The target is a bacterial thioesterase domain-containing protein.

Target sequence: MEESIRSAIAHAVEKEPFARAMKIELVALDLGYSAVEMDYEPSSMANIYARAHGGAIFALIDEAFETAGQTDGTIAVALNVNVTYVSSPDDGTRLRAEARLVSQTKRTASYDIRVTNSAGTLIATCQALAYRTGKRIPFLE

Starting nanobody, numbered sequentially along its chain: QVQLVESGGALVQPGGSLRLSCAASGFTFRILYMRWYRQAPGKEREWVAGMNFIVGSTSYEDSVKGRFTISRDDARNTVYLQMNSLKPEDTAVYYCNVARGEEYWGQGTQVTVSS

Co-folded model of the target and the binder:
Amino acid sequence: MEESIRSAIAHAVEKEPFARAMKIELVALDLGYSAVEMDYEPSSMANIYARAHGGAIFALIDEAFETAGQTDGTIAVALNVNVTYVSSPDDGTRLRAEARLVSQTKRTASYDIRVTNSAGTLIATCQALAYRTGKRIPFLE
Amino acid sequence: QVQLVESGGALVQPGGSLRLSCAASGFTFRILYMRWYRQAPGKEREWVAGMNFIVGSTSYEDSVKGRFTISRDDARNTVYLQMNSLKPEDTAVYYCNVARGEEYWGQGTQVTVSS
């Protein structure tokens, strides 16, 4: 993976309003791979039953997917995201989402994304499909 | 070969201070993110603090904010955790960690806060 692309994505995530609001941090990045983390904050992320909102877990998944999809320096957009919620995280636990490229064509890329807690317990799984635009990411310069 | 070596753990009284060090060697790639975890007896390992090496930002778990400070010395490939106003609840083995594909862990350093 080119260092200029890694640096550009890291800076873009630091400025991203959504990642800042959710306190999502980019912790690893390589070609076709991303890892992002956030704390599970019940005060902002709990559902009406005081359990982790599926939308909060999805936010972390989507950040991993978004960043992994741009590691070749081009824009990719989501076509389909299929999430399976396996277990609910405990209050205050740190969550990690890892996105890994499974296969790609000129126009598509398929990813496997997993969410775990710090003990390695599986929180969610995900299969996602991206459309590869071929256009350079605009923040490379 | 990749190595992370923690040091600086000790027995201290409540209200005391310690500085932990994590020396990194053998990495053939630029480290994006380095972090500190801790694990108390009978508890799960918990994240404490992290630093993004590209943008320089830091983040902290709520219970340590204002008391702990993460910093680095690029010349020595070393990350520090300055721990002030230590409480008995901070007693744990402290680990440094780098995650890139696989996770890399040190062996840990024991911090004990008791009177």

All structures and binding effects here are computed, not measured, and may be mistaken.

## Variant 1: I54Q+S59L+R100K+G101R

In the starting binder, Ile54 rests against target Arg6, Ser7 and Ala10, and Ser59 hydrogen-bonds to target Glu25. Binder Arg100 forms a salt bridge with target Asp30, while the Gly101 backbone hydrogen-bonds to target Tyr33.

With all four replaced, the modelled interface deteriorates sharply. No reliable pose emerges, so the loss cannot be traced to one change.

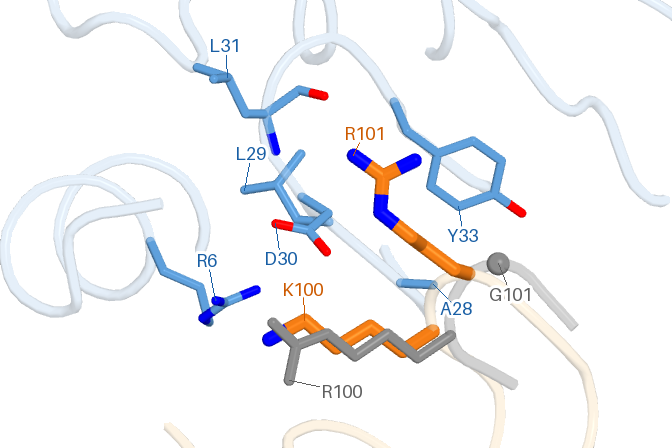
R100K and G101R are overlaid on the earlier pose near target Arg6, Asp30 and Tyr33, with old side chains gray, new ones orange and target residues blue. Here and below, any dashes link polar atoms that lie close in one sampled model; a bond that most other predictions lack is treated as absent in the text.

## Variant 2: Y33D

Binder Tyr33, in CDR1, hydrogen-bonds to target Glu25 and lies against Val27. Aspartate here makes the modelled interface deteriorate greatly, leaving the binder's placement uncertain. It probably gives up the ring's nonpolar contact while bringing a negative charge toward Glu25.

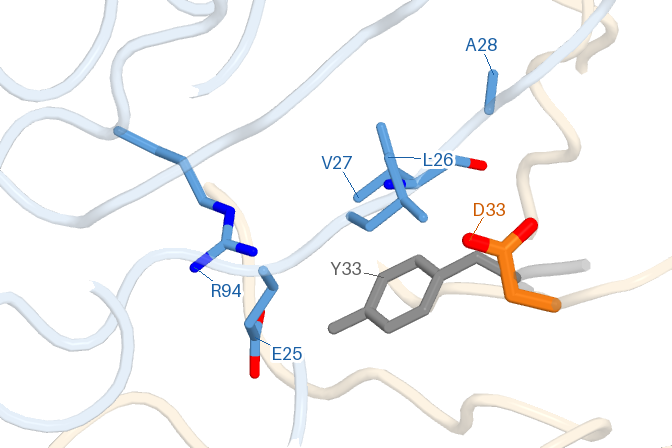
Y33D is overlaid on the earlier pose beside target Glu25 and Val27.

## Variant 3: A99P+G101Y

In the binder's CDR3, Ala99 grazes target Val27, Ala28 and Arg96, and Gly101 offers its backbone to target Tyr33.

The modelled interface improves, and this variant becomes the running best. Pro99 sits against target Val27, and Tyr101 covers target Asp30 and Tyr33. Proline may stiffen the loop while tyrosine supplies surface that glycine lacks, but neither is tested alone.

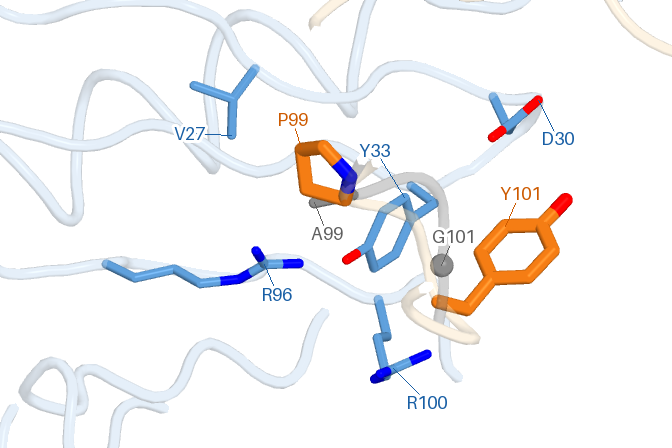
A99P and G101Y are shown with target Val27, Asp30 and Tyr33.

## Variant 4: R30P+Y33R

Binder Arg30 only brushes target Glu3, whereas binder Tyr33 still engages target Glu25 and Val27. The modelled interface deteriorates severely, and no dependable pose remains. Although arginine could pair with Glu25, it may be a poor substitute for the flat ring, and proline may also distort CDR1.

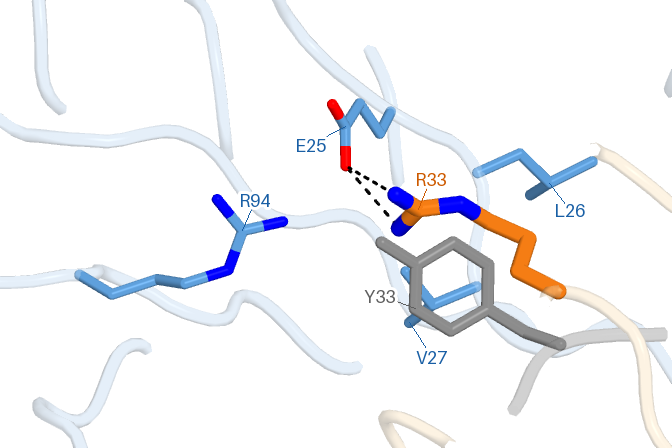
Y33R is shown with target Glu25, Val27 and Arg94.

## Variant 5: L32R+Y33S+R35F+P99E

Binder Leu32 lies along target Arg6, Leu26, Val27 and Ala28, with binder Tyr33 and Pro99 also meeting Val27. Binder Arg35 forms a salt bridge with target Glu37.

The modelled interface deteriorates steeply, and the new contacts cannot be assigned. Surrounding the nonpolar Val27 with charged and polar groups is a plausible cause.

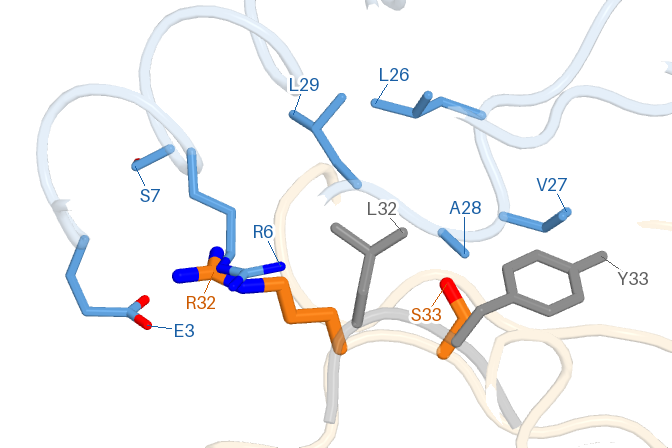
L32R and Y33S are overlaid on the earlier pose near target Arg6, Leu26 and Val27.

## Variant 6: L32Y+S57T

Binder Leu32 occupies the patch around target Leu26, Val27 and Ala28, and binder Ser57 hydrogen-bonds to target Glu14. Enlarging both makes the modelled interface deteriorate greatly, with no convincing pose. Tyrosine may be too bulky or polar for the patch, though threonine could share the blame.

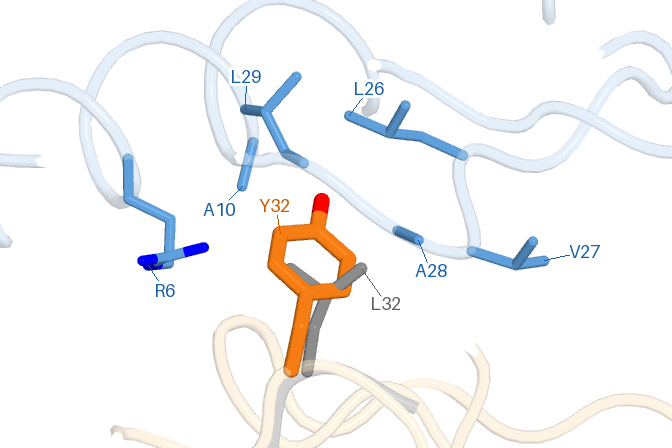
L32Y is shown with target Arg6 and Leu26 through Leu29.

## Variant 7: R30K

Binder Arg30 makes only glancing contact with target Glu3. With lysine, the modelled interface is essentially unchanged, and the change is not kept. Lys30 skims target Glu3 and Arg6, and binder Ser57 loses its hydrogen bond to Glu14. Either positive side chain seems adequate for so loose a contact.

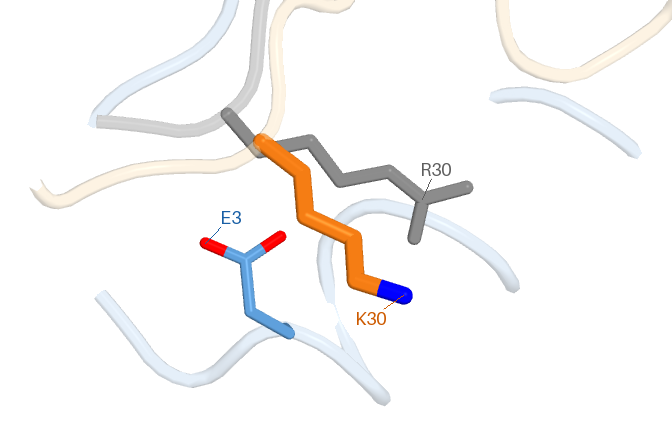
R30K is shown beside target Glu3.

## Variant 8: R100F

Binder Arg100 pairs with target Asp30 but also sits near the positive charge of target Arg6.

This single change improves the modelled interface and is carried forward. Phe100 rests against Asp30 and makes backbone hydrogen bonds with target Tyr33 and Arg96. Binder Tyr101 gains a hydrogen bond to Asp30, and binder Arg30 a backbone hydrogen bond to Arg6, despite approaching its like charge. Better seating of CDR3 and less repulsion at position 100 apparently outweigh the lost salt bridge.

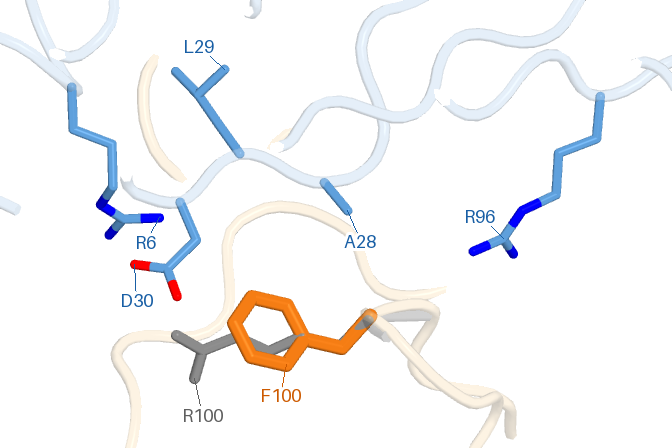
R100F is shown with target Arg6, Asp30 and Arg96.

## Variant 9: R30K

Binder Arg30 now has a salt bridge to target Glu3 as well as its backbone bond to Arg6. The modelled interface holds about level with lysine, and the running best keeps arginine. Lys30 hardly reaches either partner, suggesting that those bonds add little or are offset by repulsion from Arg6.

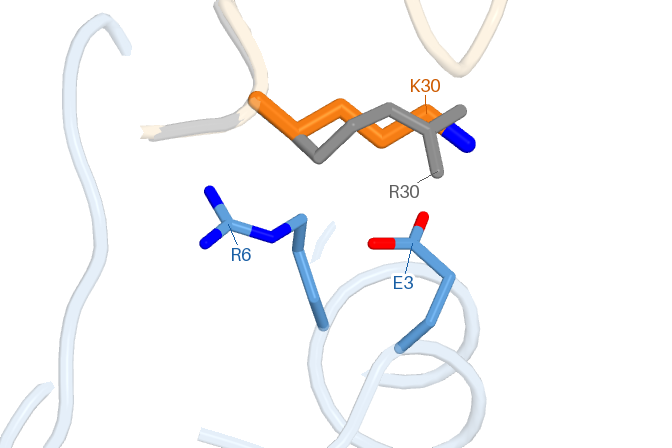
R30K is shown with target Glu3 and Arg6.

## Variant 10: L32F+Y33M

Binder Leu32 contacts target Leu26, Val27 and Ala28, while binder Tyr33 hydrogen-bonds to target Glu25 and touches Val27.

The modelled interface deteriorates sharply. Phe32 reaches further, adding target Arg6, Ala10 and Leu29, and Met33 touches Glu25 and Val27 without the hydrogen bond. Binder Arg30 and Tyr101 also lose their bonds to Arg6 and Asp30. Broader contact need not mean better fit: the ring may displace the binder, or the tyrosine hydroxyl may be missed.

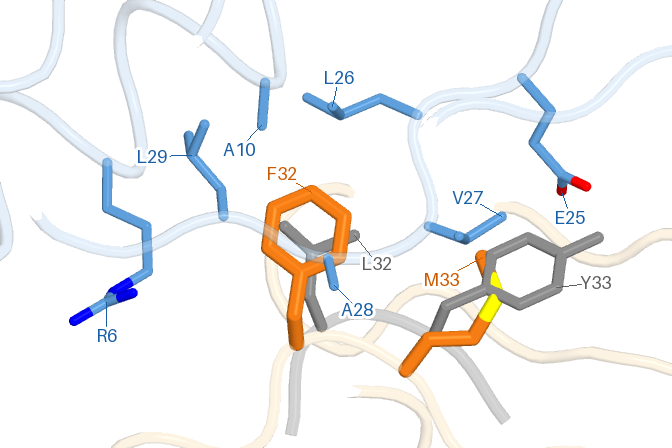
L32F and Y33M are shown with target Arg6, Ala10 and Glu25 through Leu29.

## Variant 11: F29S+F100L+Y101R+E102G

Binder Phe29 and Glu102 have no consistent partner. The rings of binder Phe100 and Tyr101 lie against target Asp30, the latter also against target Tyr33.

Here the modelled interface deteriorates. Ser29 hydrogen-bonds to Asp30, Arg101 forms a salt bridge with it, and the Gly102 backbone bonds to target Arg96. However, Leu100 merely grazes target Ala28 and Arg96, and Arg101 approaches the target's own Arg100. Lost aromatic contact and new repulsion probably cost more than the polar bonds return.

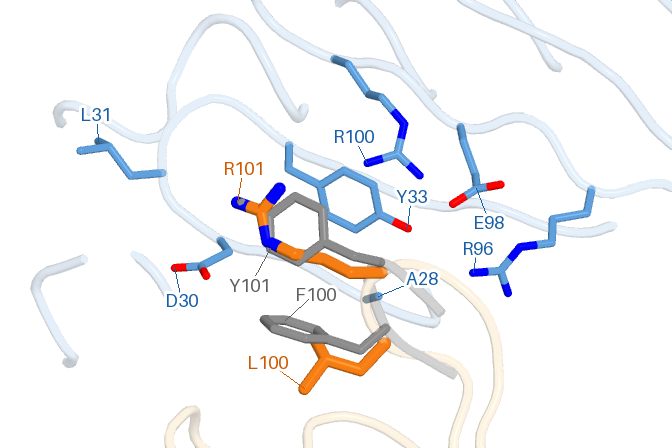
F100L and Y101R are shown with target Asp30, Tyr33, Arg96 and Arg100.

## Variant 12: I54L+S57D

Both binder residues face a target helix, Ile54 at Arg6, Ser7 and Ala10, and Ser57 at Glu14. The modelled interface deteriorates severely, and the binder has no settled position. Aspartate may repel Glu14, and leucine's different branching may fit the helix poorly.

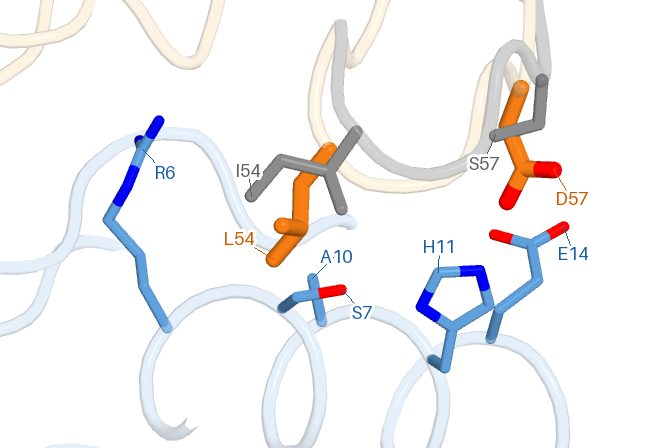
I54L and S57D are overlaid on the earlier pose near target Ser7, Ala10 and Glu14.

## Variant 13: R35Y+Y101F

Binder Arg35 pairs with target Glu37, close to target Arg94 and Arg96, and binder Tyr101 hydrogen-bonds to target Asp30. Replacing both makes the modelled interface deteriorate greatly, with no trustworthy pose. Possible causes are crowding by a ring at position 35 and loss of the hydroxyl at 101.

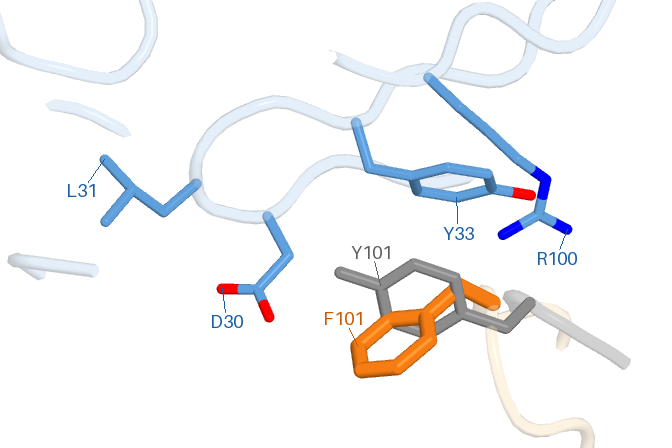
Y101F is shown with target Asp30 and Tyr33.

## Variant 14: R30K+R35S+F53L+I54V

Binder Arg30 engages target Glu3 and Arg6, and Arg35 sits among target Glu37, Arg94 and Arg96. Binder Phe53 makes no lasting contact, while Ile54 meets target Arg6, Ser7 and Ala10.

The modelled interface improves, and all four changes enter the running best. Lys30 touches Glu3, Val54 retains Ser7 and Ala10, and Ser35 and Leu53 have no regular partners. Binder Trp47 gains contact with target Asp39, and Glu103 fits closer against target Arg96. Phe100 loses its backbone bonds, while Tyr101 gains one to target Tyr33. Removing a positive charge near two target arginines may help, though no variant isolates that effect.

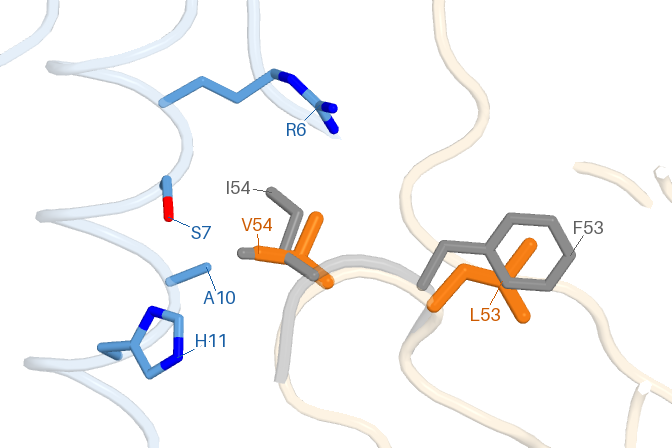
F53L and I54V are shown with target Arg6, Ser7, Ala10 and His11.

## Variant 15: V54P+N97P

Binder Val54 leans on target Ser7 and Ala10, and Asn97 lightly touches target Arg96.

The modelled interface deteriorates steeply. Neither proline keeps a steady contact. Despite some new contacts elsewhere, binder Leu32 leaves target Val27, Val55 leaves target Ala10, and binder Tyr33 loses its bond to target Glu25. Proline restricts the backbone and removes an amide hydrogen, so these scattered losses suggest altered loop shapes.

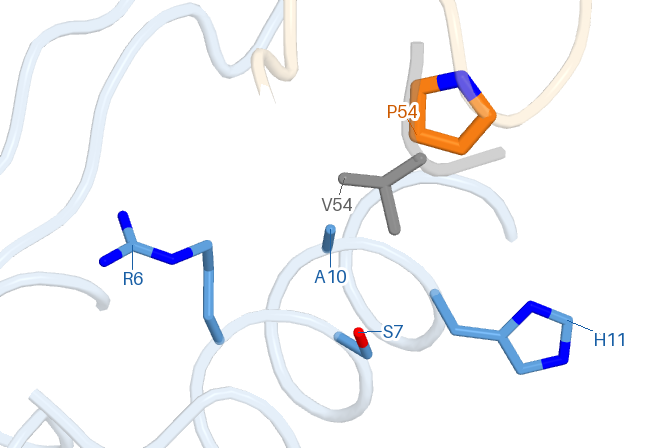
V54P is shown with target Ser7 and Ala10.

## What the predictions favor

The best design overall is variant 14, whose modelled interface improves greatly on the start. It carries R30K+R35S+F53L+I54V+A99P+R100F+G101Y.

Final sequence: QVQLVESGGALVQPGGSLRLSCAASGFTFKILYMSWYRQAPGKEREWVAGMNLVVGSTSYEDSVKGRFTISRDDARNTVYLQMNSLKPEDTAVYYCNVPFYEEYWGQGTQVTVSS

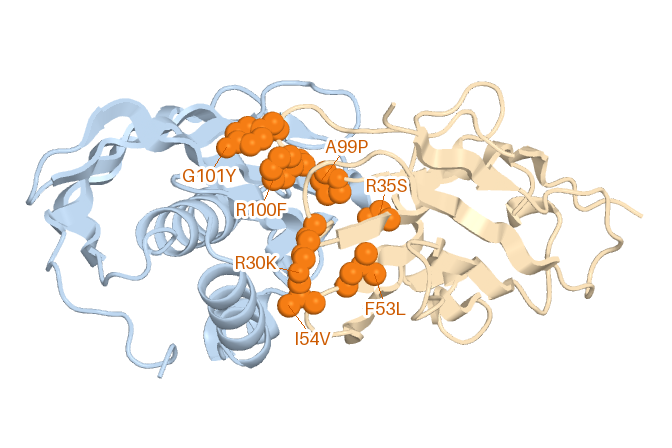
The final complex is shown with the target pale blue, the binder pale orange and side chains that differ from the start as orange spheres.

The predictions favor a binder that covers the target strand from Glu25 to Asp30. Binder Leu32 and Pro99 supply compact nonpolar contact around Val27, while binder Tyr33 and Ser59 offer hydroxyls to Glu25. Aromatic rings suit the Asp30 end, with phenylalanine at binder position 100, the only gain isolated to one change, and tyrosine at 101.

Against the target helix, the favored designs have a beta-branched residue at binder position 54, valine at 55 and serine at 57. Binder Trp47 and Glu103 extend the interface to target Arg94 and Arg96. Position 30 accepts arginine or lysine, and the salt bridge from position 35 appears dispensable.

The predictions disfavor replacing binder Leu32 or Tyr33, or placing an acid near target Glu25. Judging only from combined changes, they also argue against an acid facing target Glu14, a ring at binder position 35, arginine at 101 and proline at 30, 54 or 97.